The target is the electron transporter SCO1/SenC from Alsobacter metallidurans.

Target sequence: MLLLVSSGNPPQLQARAKLDPSFEAIDQNGRRVTERTFQGKPSAWFFGFTHCPDVCPTTLQQLTTSLDQLGEDAKKLTVVFVTVDPERDTPAILKEYMESFHPSIVALSPSAKDLNAIVKGFAAYYAKVPQTEGYTMEHSSLVILRAADGTFAGTIDQHEQAETARAKLQRLGRG

Starting binder design: MSIVEEAVEKLLRLAEQGIGQPQHLILMDIEIERGKPFSKEDLDEIDRRLKKKGVKFEEDFFQ

Predicted structure:
Amino acid sequence: MLLLVSSGNPPQLQARAKLDPSFEAIDQNGRRVTERTFQGKPSAWFFGFTHCPDVCPTTLQQLTTSLDQLGEDAKKLTVVFVTVDPERDTPAILKEYMESFHPSIVALSPSAKDLNAIVKGFAAYYAKVPQTEGYTMEHSSLVILRAADGTFAGTIDQHEQAETARAKLQRLGRG
Amino acid sequence: MSIVEEAVEKLLRLAEQGIGQPQHLILMDIEIERGKPFSKEDLDEIDRRLKKKGVKFEEDFFQ
Repeated sequence: MLLLVSSGNPPQLQARAKLDPSFEAIDQNGRRVTERTFQGKPSAWFFGFTHCPDVCPTTLQQLTTSLDQLGEDAKKLTVVFVTVDPERDTPAILKEYMESFHPSIVALSPSAKDLNAIVKGFAAYYAKVPQTEGYTMEHSSLVILRAADGTFAGTIDQHEQAETARAKLQRLGRG
Repeated sequence: MSIVEEAVEKLLRLAEQGIGQPQHLILMDIEIERGKPFSKEDLDEIDRRLKKKGVKFEEDFFQ
């Protein structure tokens, strides 16, 4: 179920929710991480999967370009890719997939339980969609920006102008 | 570009990406970037423009 935006409310009232779910996951290097790994530092979160034909590689490339343009400011935030398809996207598969993108991006392969906690906590979604052969995943296509204190700080979509995406990430890291 | 025009443009792009995309996050982002909220008149006009394009606006889902 999508969350509805209240009409006429100031943005700060709508942005009060903390993006701070409790979870455990394994990153692409086989390391265990939790929500504490990301606390106190701003982060940008994208939910996808390696069998996604267009939106995921396009978004990850946009994030890569933005991180390259940020130079040293890229170290002031963490970009996180969470697979919504952990059955197929093991940590080793994610490690190989992420070789095409910025090396600082952290990719997570959670259990089904932890995936649901993360997805709920970030107001994201996913669904498995049967196909003639196998399945695909529907998922949130937005990069969700989380401030250092855990509050919602905006979004980036794959059609965002490159300068706007870079500026949002720079502001996120500095603020 | 007006706040309504920006919202409609982004929501139409979001709709191209499939069912279940969170429209409210797009609206919240626009409010943050512009430092001002959508008025009821803004939301009504967004709804009107999306309907012309066959896209359901879920802002008033519970009303």

The structures and binding effects described here are all computed from structure-based predictions; none has been measured.

## Trial 1: positions 20, 24, 26 and 29

What happens when the starting design, the first reference, takes four substitutions together: glycine 20 to lysine in a loop, and histidine 24 to leucine, isoleucine 26 to histidine and aspartate 29 to serine in helix 2?

Result: Predicted binding is greatly reduced, and the reference stays. The model finds no reliable placement for the variant, so its new contacts cannot be read. In the reference, binder Asp29 forms a salt bridge with target Lys168, hydrogen-bonds to the backbone of target Thr155 and lies against Gly154, while binder Ile26 rests on target Leu142. Serine has no charge to offer the lysine, a likely part of the loss, though the four substitutions are not separated.

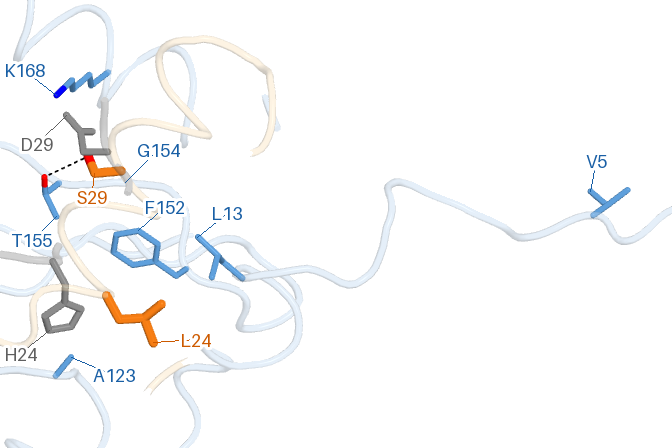
Close-up of aspartate 29 to serine and histidine 24 to leucine, with the old side chains gray, the new ones orange and target residues including Phe152, Thr155 and Lys168 blue. In every panel, a dashed line is a polar contact in that particular model; the text counts only contacts that most of the models share.

## Trial 2: positions 29, 38 and 39

Does the same reference accept aspartate 29 to glutamine in helix 2, with phenylalanine 38 to leucine and serine 39 to glycine in a later loop?

Result: The predicted effect is strongly negative, so nothing is carried forward. Again the variant has no trustworthy pose. Binder Phe38 and Ser39 have no steady target contact to lose, whereas Asp29 has its salt bridge to target Lys168. Glutamine is polar but neutral and cannot replace that charge pairing, which probably matters here, although the loop changes could also contribute.

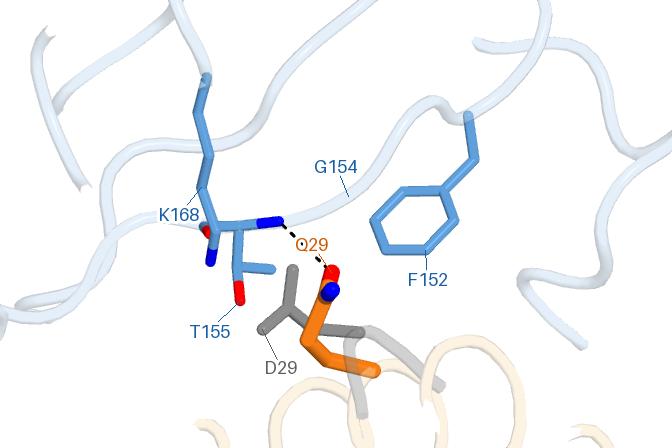
Close-up of aspartate 29 to glutamine, with target residues Phe152, Gly154, Thr155 and Lys168 drawn.

## Trial 3: position 17

What does a single substitution in helix 1, glutamine 17 to aspartate, do to the reference?

Result: The variant is predicted to bind more tightly and becomes the new reference. Binder Gln17 hydrogen-bonds only to target Ser141; Asp17 hydrogen-bonds to Ser141, Gln158 and His159. The pose also shifts, and binder Gln21 now lies against target Ser140 and Ser141. A compact, charged acid seems to suit this polar patch.

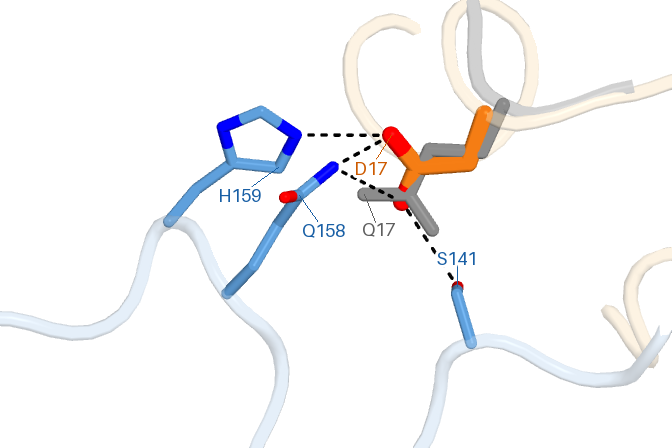
Close-up of glutamine 17 to aspartate, with target residues Ser141, Gln158 and His159 drawn.

## Trial 4: positions 10, 13 and 19

Starting from the Asp17 design, what follows from lysine 10 to arginine and arginine 13 to glutamate in helix 1, plus isoleucine 19 to proline in the loop after it?

Result: Predicted binding is improved, and all three substitutions enter the reference. Binder Lys10 makes only a marginal contact with target Glu160, while Arg10 forms salt bridges with Asp157 and Glu160, despite lying near the like-charged Lys168. Binder Glu13 still rests on target His159 and gains a hydrogen bond to it through its own backbone, but sits near the like-charged Asp157. Pro19 gains contact with target Glu138. The new salt bridges are a plausible source of the gain, but the trio was not tested apart.

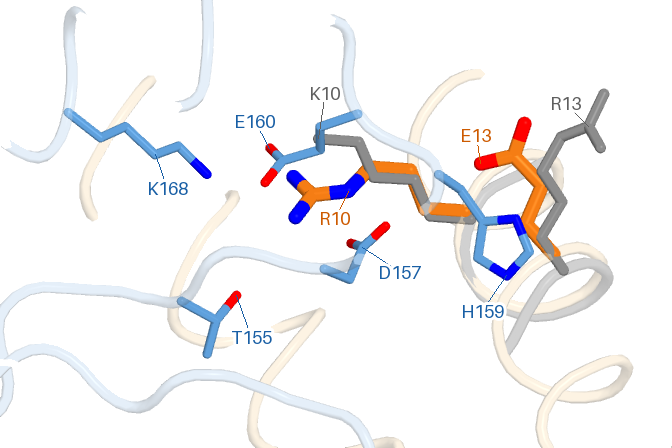
Close-up of lysine 10 to arginine and arginine 13 to glutamate, with target residues including Asp157, His159 and Glu160 drawn.

## Trial 5: positions 10, 31, 32 and 59

Can the reference take arginine 10 to glutamine in helix 1, glutamate 31 to aspartate and isoleucine 32 to valine in helix 2, and glutamate 59 to alanine in the C-terminal loop?

Result: No: this variant is predicted to bind far more weakly, and the reference is kept. Binder Gln10 has no steady target contact, so both salt bridges, to Asp157 and Glu160, are gone. Val32 keeps target Phe152 but exchanges Ala153 for Ala15, and the shifted pose costs binder Leu25 its contact with Phe152. Losing the positive charge at position 10 probably hurts, but its share is unknown.

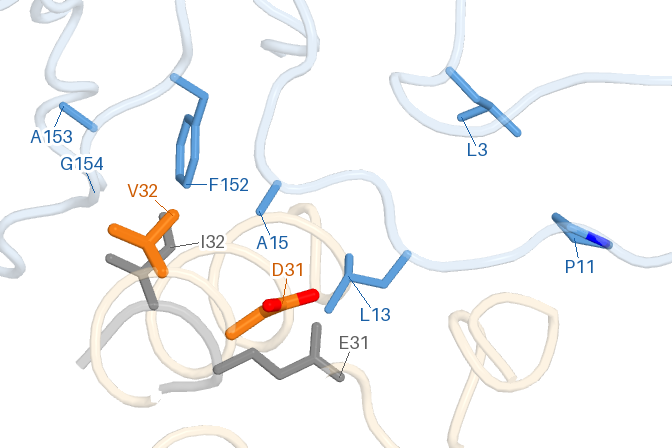
Close-up of isoleucine 32 to valine and glutamate 31 to aspartate, with target residues including Leu13, Phe152 and Ala153 drawn.

## Trial 6: position 37

How does the reference respond to one loop substitution, proline 37 to lysine?

Result: Predicted binding is essentially unchanged, and the reference stays. Neither Pro37 nor Lys37 holds a steady target contact. The pose moves a little, bringing binder His24 against target Gln12 and Leu25 against target Leu13. A side chain outside the interface would be expected to have little direct effect.

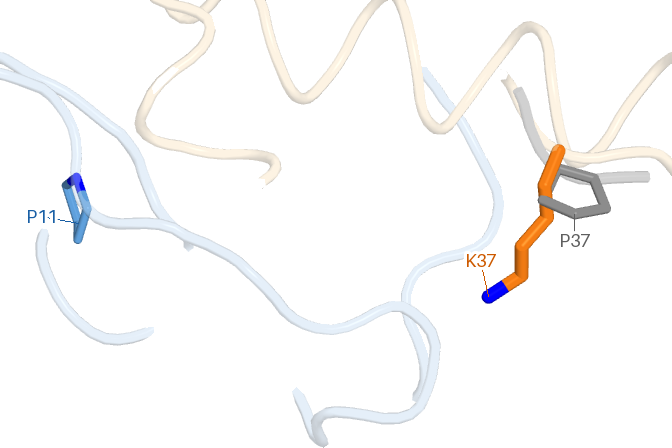
Close-up of proline 37 to lysine, with target residue Pro11 drawn.

## Trial 7: positions 13, 19 and 61

What if glutamate 13 becomes glutamine in helix 1, proline 19 becomes methionine in the loop, and phenylalanine 61 becomes tyrosine near the C-terminus?

Result: The predicted effect is negative, and the substitutions are dropped. Binder Gln13 keeps its contacts with target His159 and removes the like charge near Asp157, yet that does not rescue the variant. Met19 loses Pro19's contact with target Glu138, and Tyr61 gives up Phe61's contacts with target Leu3 and Leu4. These losses fit the result, but the trial cannot rank them.

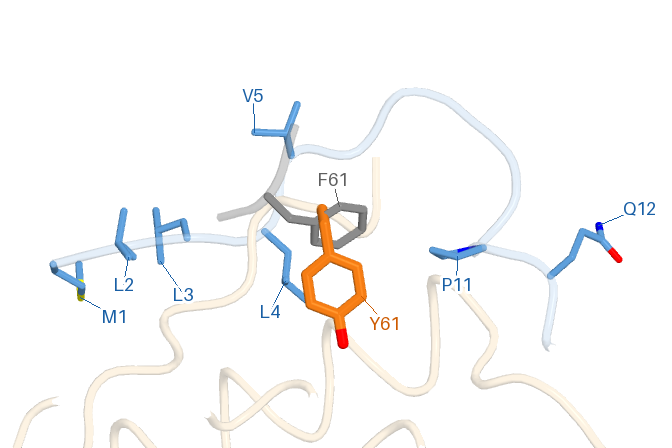
Close-up of phenylalanine 61 to tyrosine, with target residues including Leu3, Leu4 and Pro11 drawn.

## Trial 8: positions 17, 29, 60 and 62

Does the reference tolerate aspartate 17 to histidine in helix 1, aspartate 29 to glutamine in helix 2, and aspartate 60 to valine with phenylalanine 62 to glutamate in the C-terminal loop?

Result: Predicted binding falls sharply, so the reference stands. No dependable pose emerges. At risk are binder Asp17's hydrogen bonds to target Ser141, Gln158 and His159, and Asp29's salt bridge to target Lys168. Both helix substitutions remove a negative charge from the interface, a likely problem; positions 60 and 62 have no steady target contact in the reference.

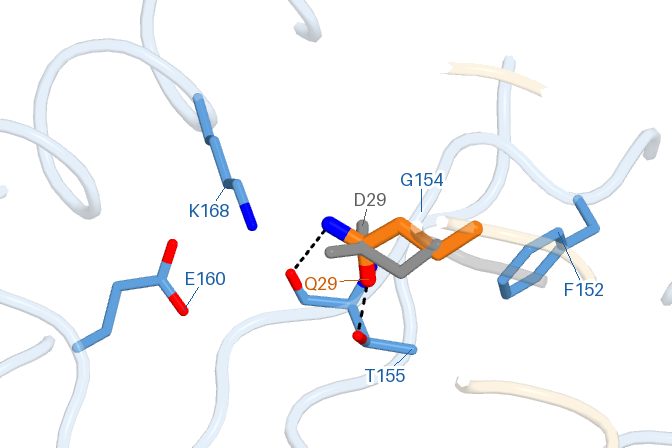
Close-up of aspartate 29 to glutamine, with target residues including Thr155, Glu160 and Lys168 drawn.

## Trial 9: positions 25, 37, 58 and 60

What is the effect of leucine 25 to isoleucine in helix 2, combined with three loop substitutions: proline 37 to valine, glutamate 58 to tyrosine and aspartate 60 to valine?

Result: The variant is predicted to bind far more weakly and is not carried forward. Binder Ile25 still touches target Leu142 and Phe152, but loses Ile144 and gains Thr155. The three loop residues make no steady target contact before or after. Isoleucine is as greasy as leucine but shaped differently, so fit may matter here; the contacts alone do not account for so large a drop.

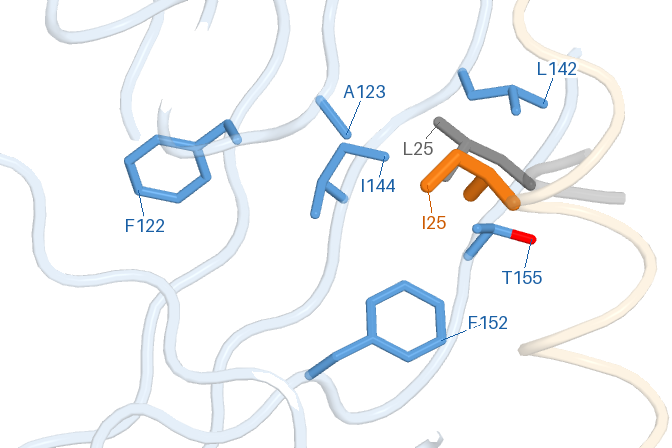
Close-up of leucine 25 to isoleucine, with target residues including Leu142, Ile144, Phe152 and Thr155 drawn.

## Trial 10: positions 28, 59 and 62

Is there room for methionine 28 to tryptophan in helix 2, alongside glutamate 59 to isoleucine and phenylalanine 62 to tyrosine in the C-terminal loop?

Result: Predicted binding is reduced, and the reference remains. Binder Trp28 keeps target Phe152 but swaps Leu3 and Leu13 for Ala17 and Ala123. Several contacts even appear elsewhere, including binder Pro22 on target Ser140. Tryptophan's bulk may fit poorly, but the contact changes do not clearly explain the loss.

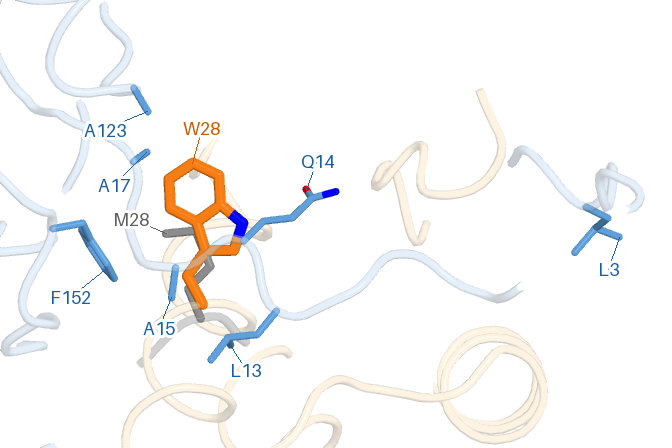
Close-up of methionine 28 to tryptophan, with target residues including Leu13, Ala17, Ala123 and Phe152 drawn.

## Trial 11: positions 25, 31, 61 and 62

What happens with leucine 25 to glutamine and glutamate 31 to glutamine in helix 2, plus phenylalanine 61 to leucine and phenylalanine 62 to glutamate in the C-terminal loop?

Result: The predicted effect is strongly negative, leaving the reference in place. The model gives no reliable pose. In the reference, binder Leu25 sits among target Leu142, Ile144 and Phe152, a greasy setting where a polar glutamine is likely to be unwelcome. The other three substitutions may share the blame.

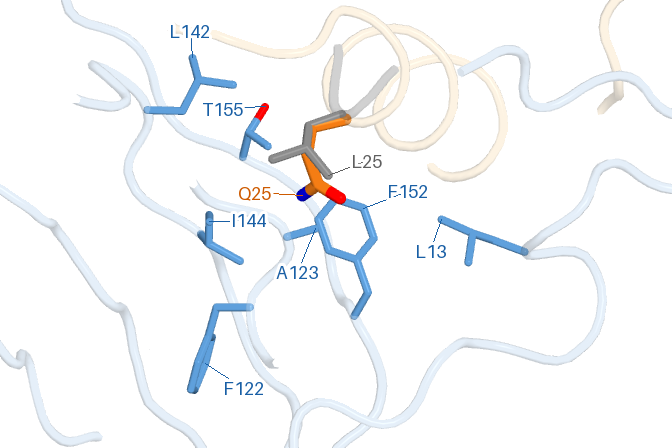
Close-up of leucine 25 to glutamine, laid onto the earlier design's pose, with target residues including Leu142, Ile144 and Phe152 drawn.

## Trial 12: positions 16, 19, 58 and 59

Can glutamate 16 become aspartate in helix 1 while proline 19, glutamate 58 and glutamate 59 become serine, glutamine and serine in the loops?

Result: This variant is predicted to bind more weakly, so the reference is retained. Binder Asp16 loses a marginal contact with target His159, and Ser19 loses Pro19's contact with target Glu138. Binder Gln21 gains contact with target Tyr125 and Ser141, without offsetting the loss. Small serine may simply reach too little at position 19, though the substitutions are not separated.

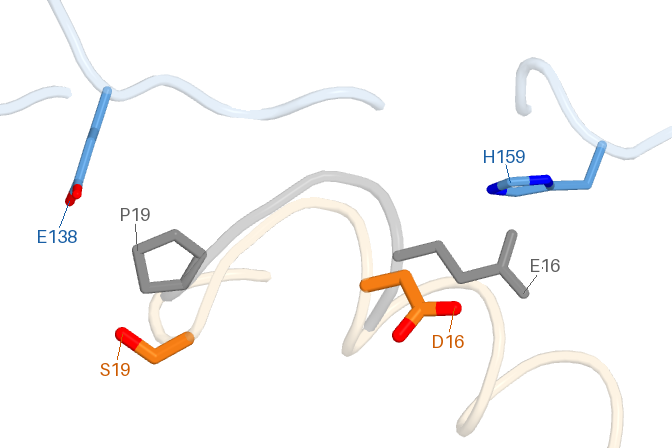
Close-up of proline 19 to serine and glutamate 16 to aspartate, with target residues Glu138 and His159 drawn.

## Trial 13: positions 31, 39, 40 and 59

Are substitutions away from the interface harmless: glutamate 31 to glutamine in helix 2, serine 39 to aspartate in a loop, lysine 40 to tyrosine in helix 3 and glutamate 59 to aspartate near the C-terminus?

Result: Not as a set: predicted binding is greatly reduced, and the reference is unchanged. None of the four original residues has a steady target contact, and the variant has no dependable pose. The contacts therefore do not explain the drop.

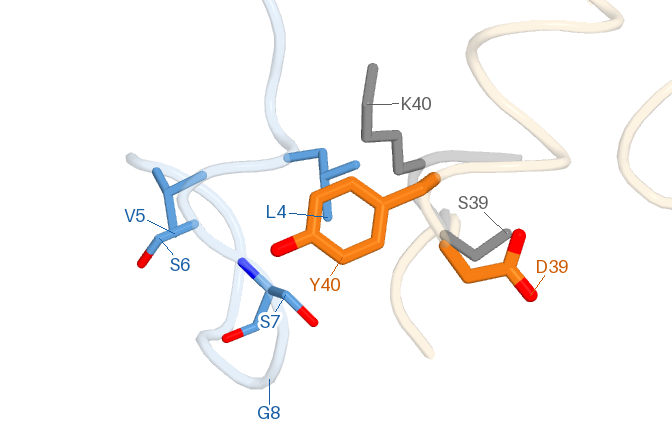
Close-up of lysine 40 to tyrosine and serine 39 to aspartate, laid onto the earlier design's pose, with target residues including Leu4, Val5 and Ser6 drawn.

## Trial 14: position 60

What does aspartate 60 to glycine do on its own in the C-terminal loop?

Result: The predicted effect is close to nil, and the reference stays. Neither residue makes steady contact with the target, though the pose shifts. Removing a side chain that the interface does not use would be expected to cost little.

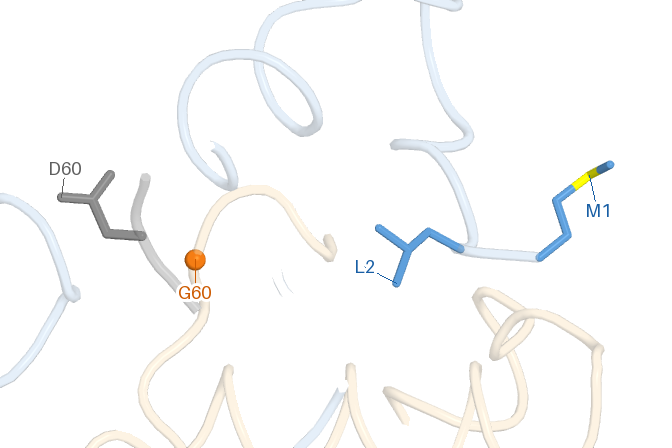
Close-up of aspartate 60 to glycine, with target residues Met1 and Leu2 drawn.

## Trial 15: positions 37, 59, 60 and 61

What if proline 37 to lysine and aspartate 60 to glycine are joined by glutamate 59 to lysine and phenylalanine 61 to threonine?

Result: Predicted binding is improved, and all four substitutions enter the reference. Binder Thr61 gives up Phe61's contacts with target Leu3 and Leu4, and the other three positions have no steady target contact before or after. The contacts thus do not explain the gain. Lysine 37 and glycine 60 each had almost no effect alone, so the benefit may come from lysine 59, threonine 61 or the combination.

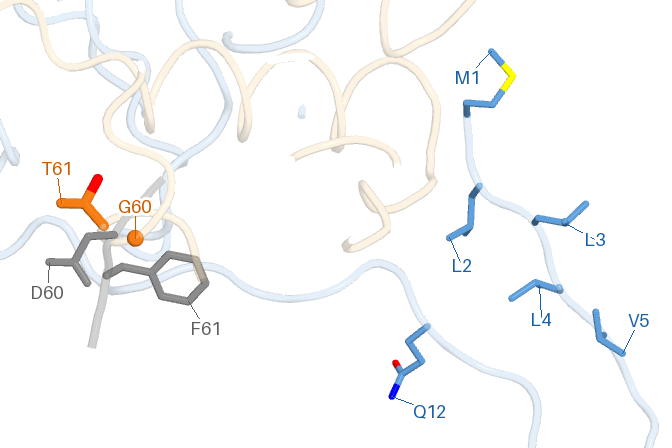
Close-up of phenylalanine 61 to threonine and aspartate 60 to glycine, with target residues including Leu3, Leu4 and Gln12 drawn.

## Trial 16: position 9

Does glutamate 9 to isoleucine in helix 1 alter the updated reference?

Result: Predicted binding is about the same, and the substitution is not adopted. Neither side chain has a steady target contact, which fits the flat outcome.

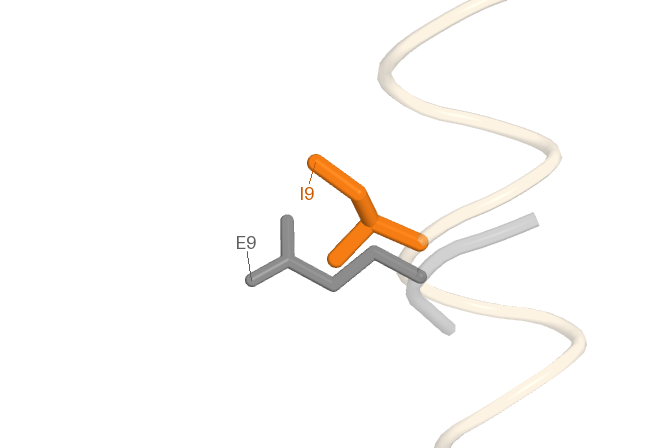
Close-up of glutamate 9 to isoleucine, with no target residue close enough to be drawn.

## The final design

Which design ends as the best? It is the one from trial 15, carrying the substitutions of trials 3, 4 and 15, and it is predicted to bind far more tightly than the starting design.

Final binder design: MSIVEEAVERLLELAEDGPGQPQHLILMDIEIERGKKFSKEDLDEIDRRLKKKGVKFEKGTFQ

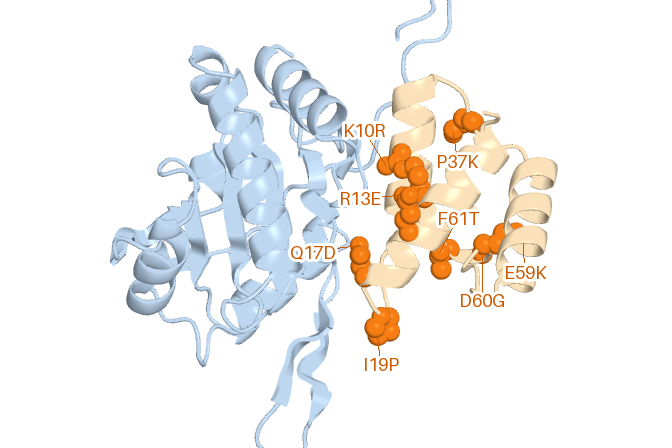
The whole final complex, with the target pale blue, the binder pale orange and the side chains that differ from the start shown as orange spheres.

## What does this target want from a binder?

The predictions favor acids at two binder positions. Asp17 serves target Ser141, Gln158 and His159, and Asp29 pairs with target Lys168; every replacement tried for either acid came in a group that lost heavily. They also favor arginine at position 10, facing target Asp157 and Glu160, and proline at 19, beside Glu138, though both arrived together with Glu13.

Between these polar contacts, binder Leu25 and Met28 meet a greasy surface that includes target Phe152. Leucine at 25 and methionine at 28 are the safer choices: isoleucine or glutamine at 25, and tryptophan at 28, all appeared in losing groups. Binder Leu14, Ile26 and Ile32 add further greasy contacts, and Glu33 forms a salt bridge with target Arg171.

What is best avoided? Neutral replacements for the paired charges and polar side chains in the greasy patch look risky, though grouped substitutions leave each one's share uncertain. Positions off the interface can be neutral, as 9, 37 and 60 were in single trials, but trial 13 warns against assuming that they always are.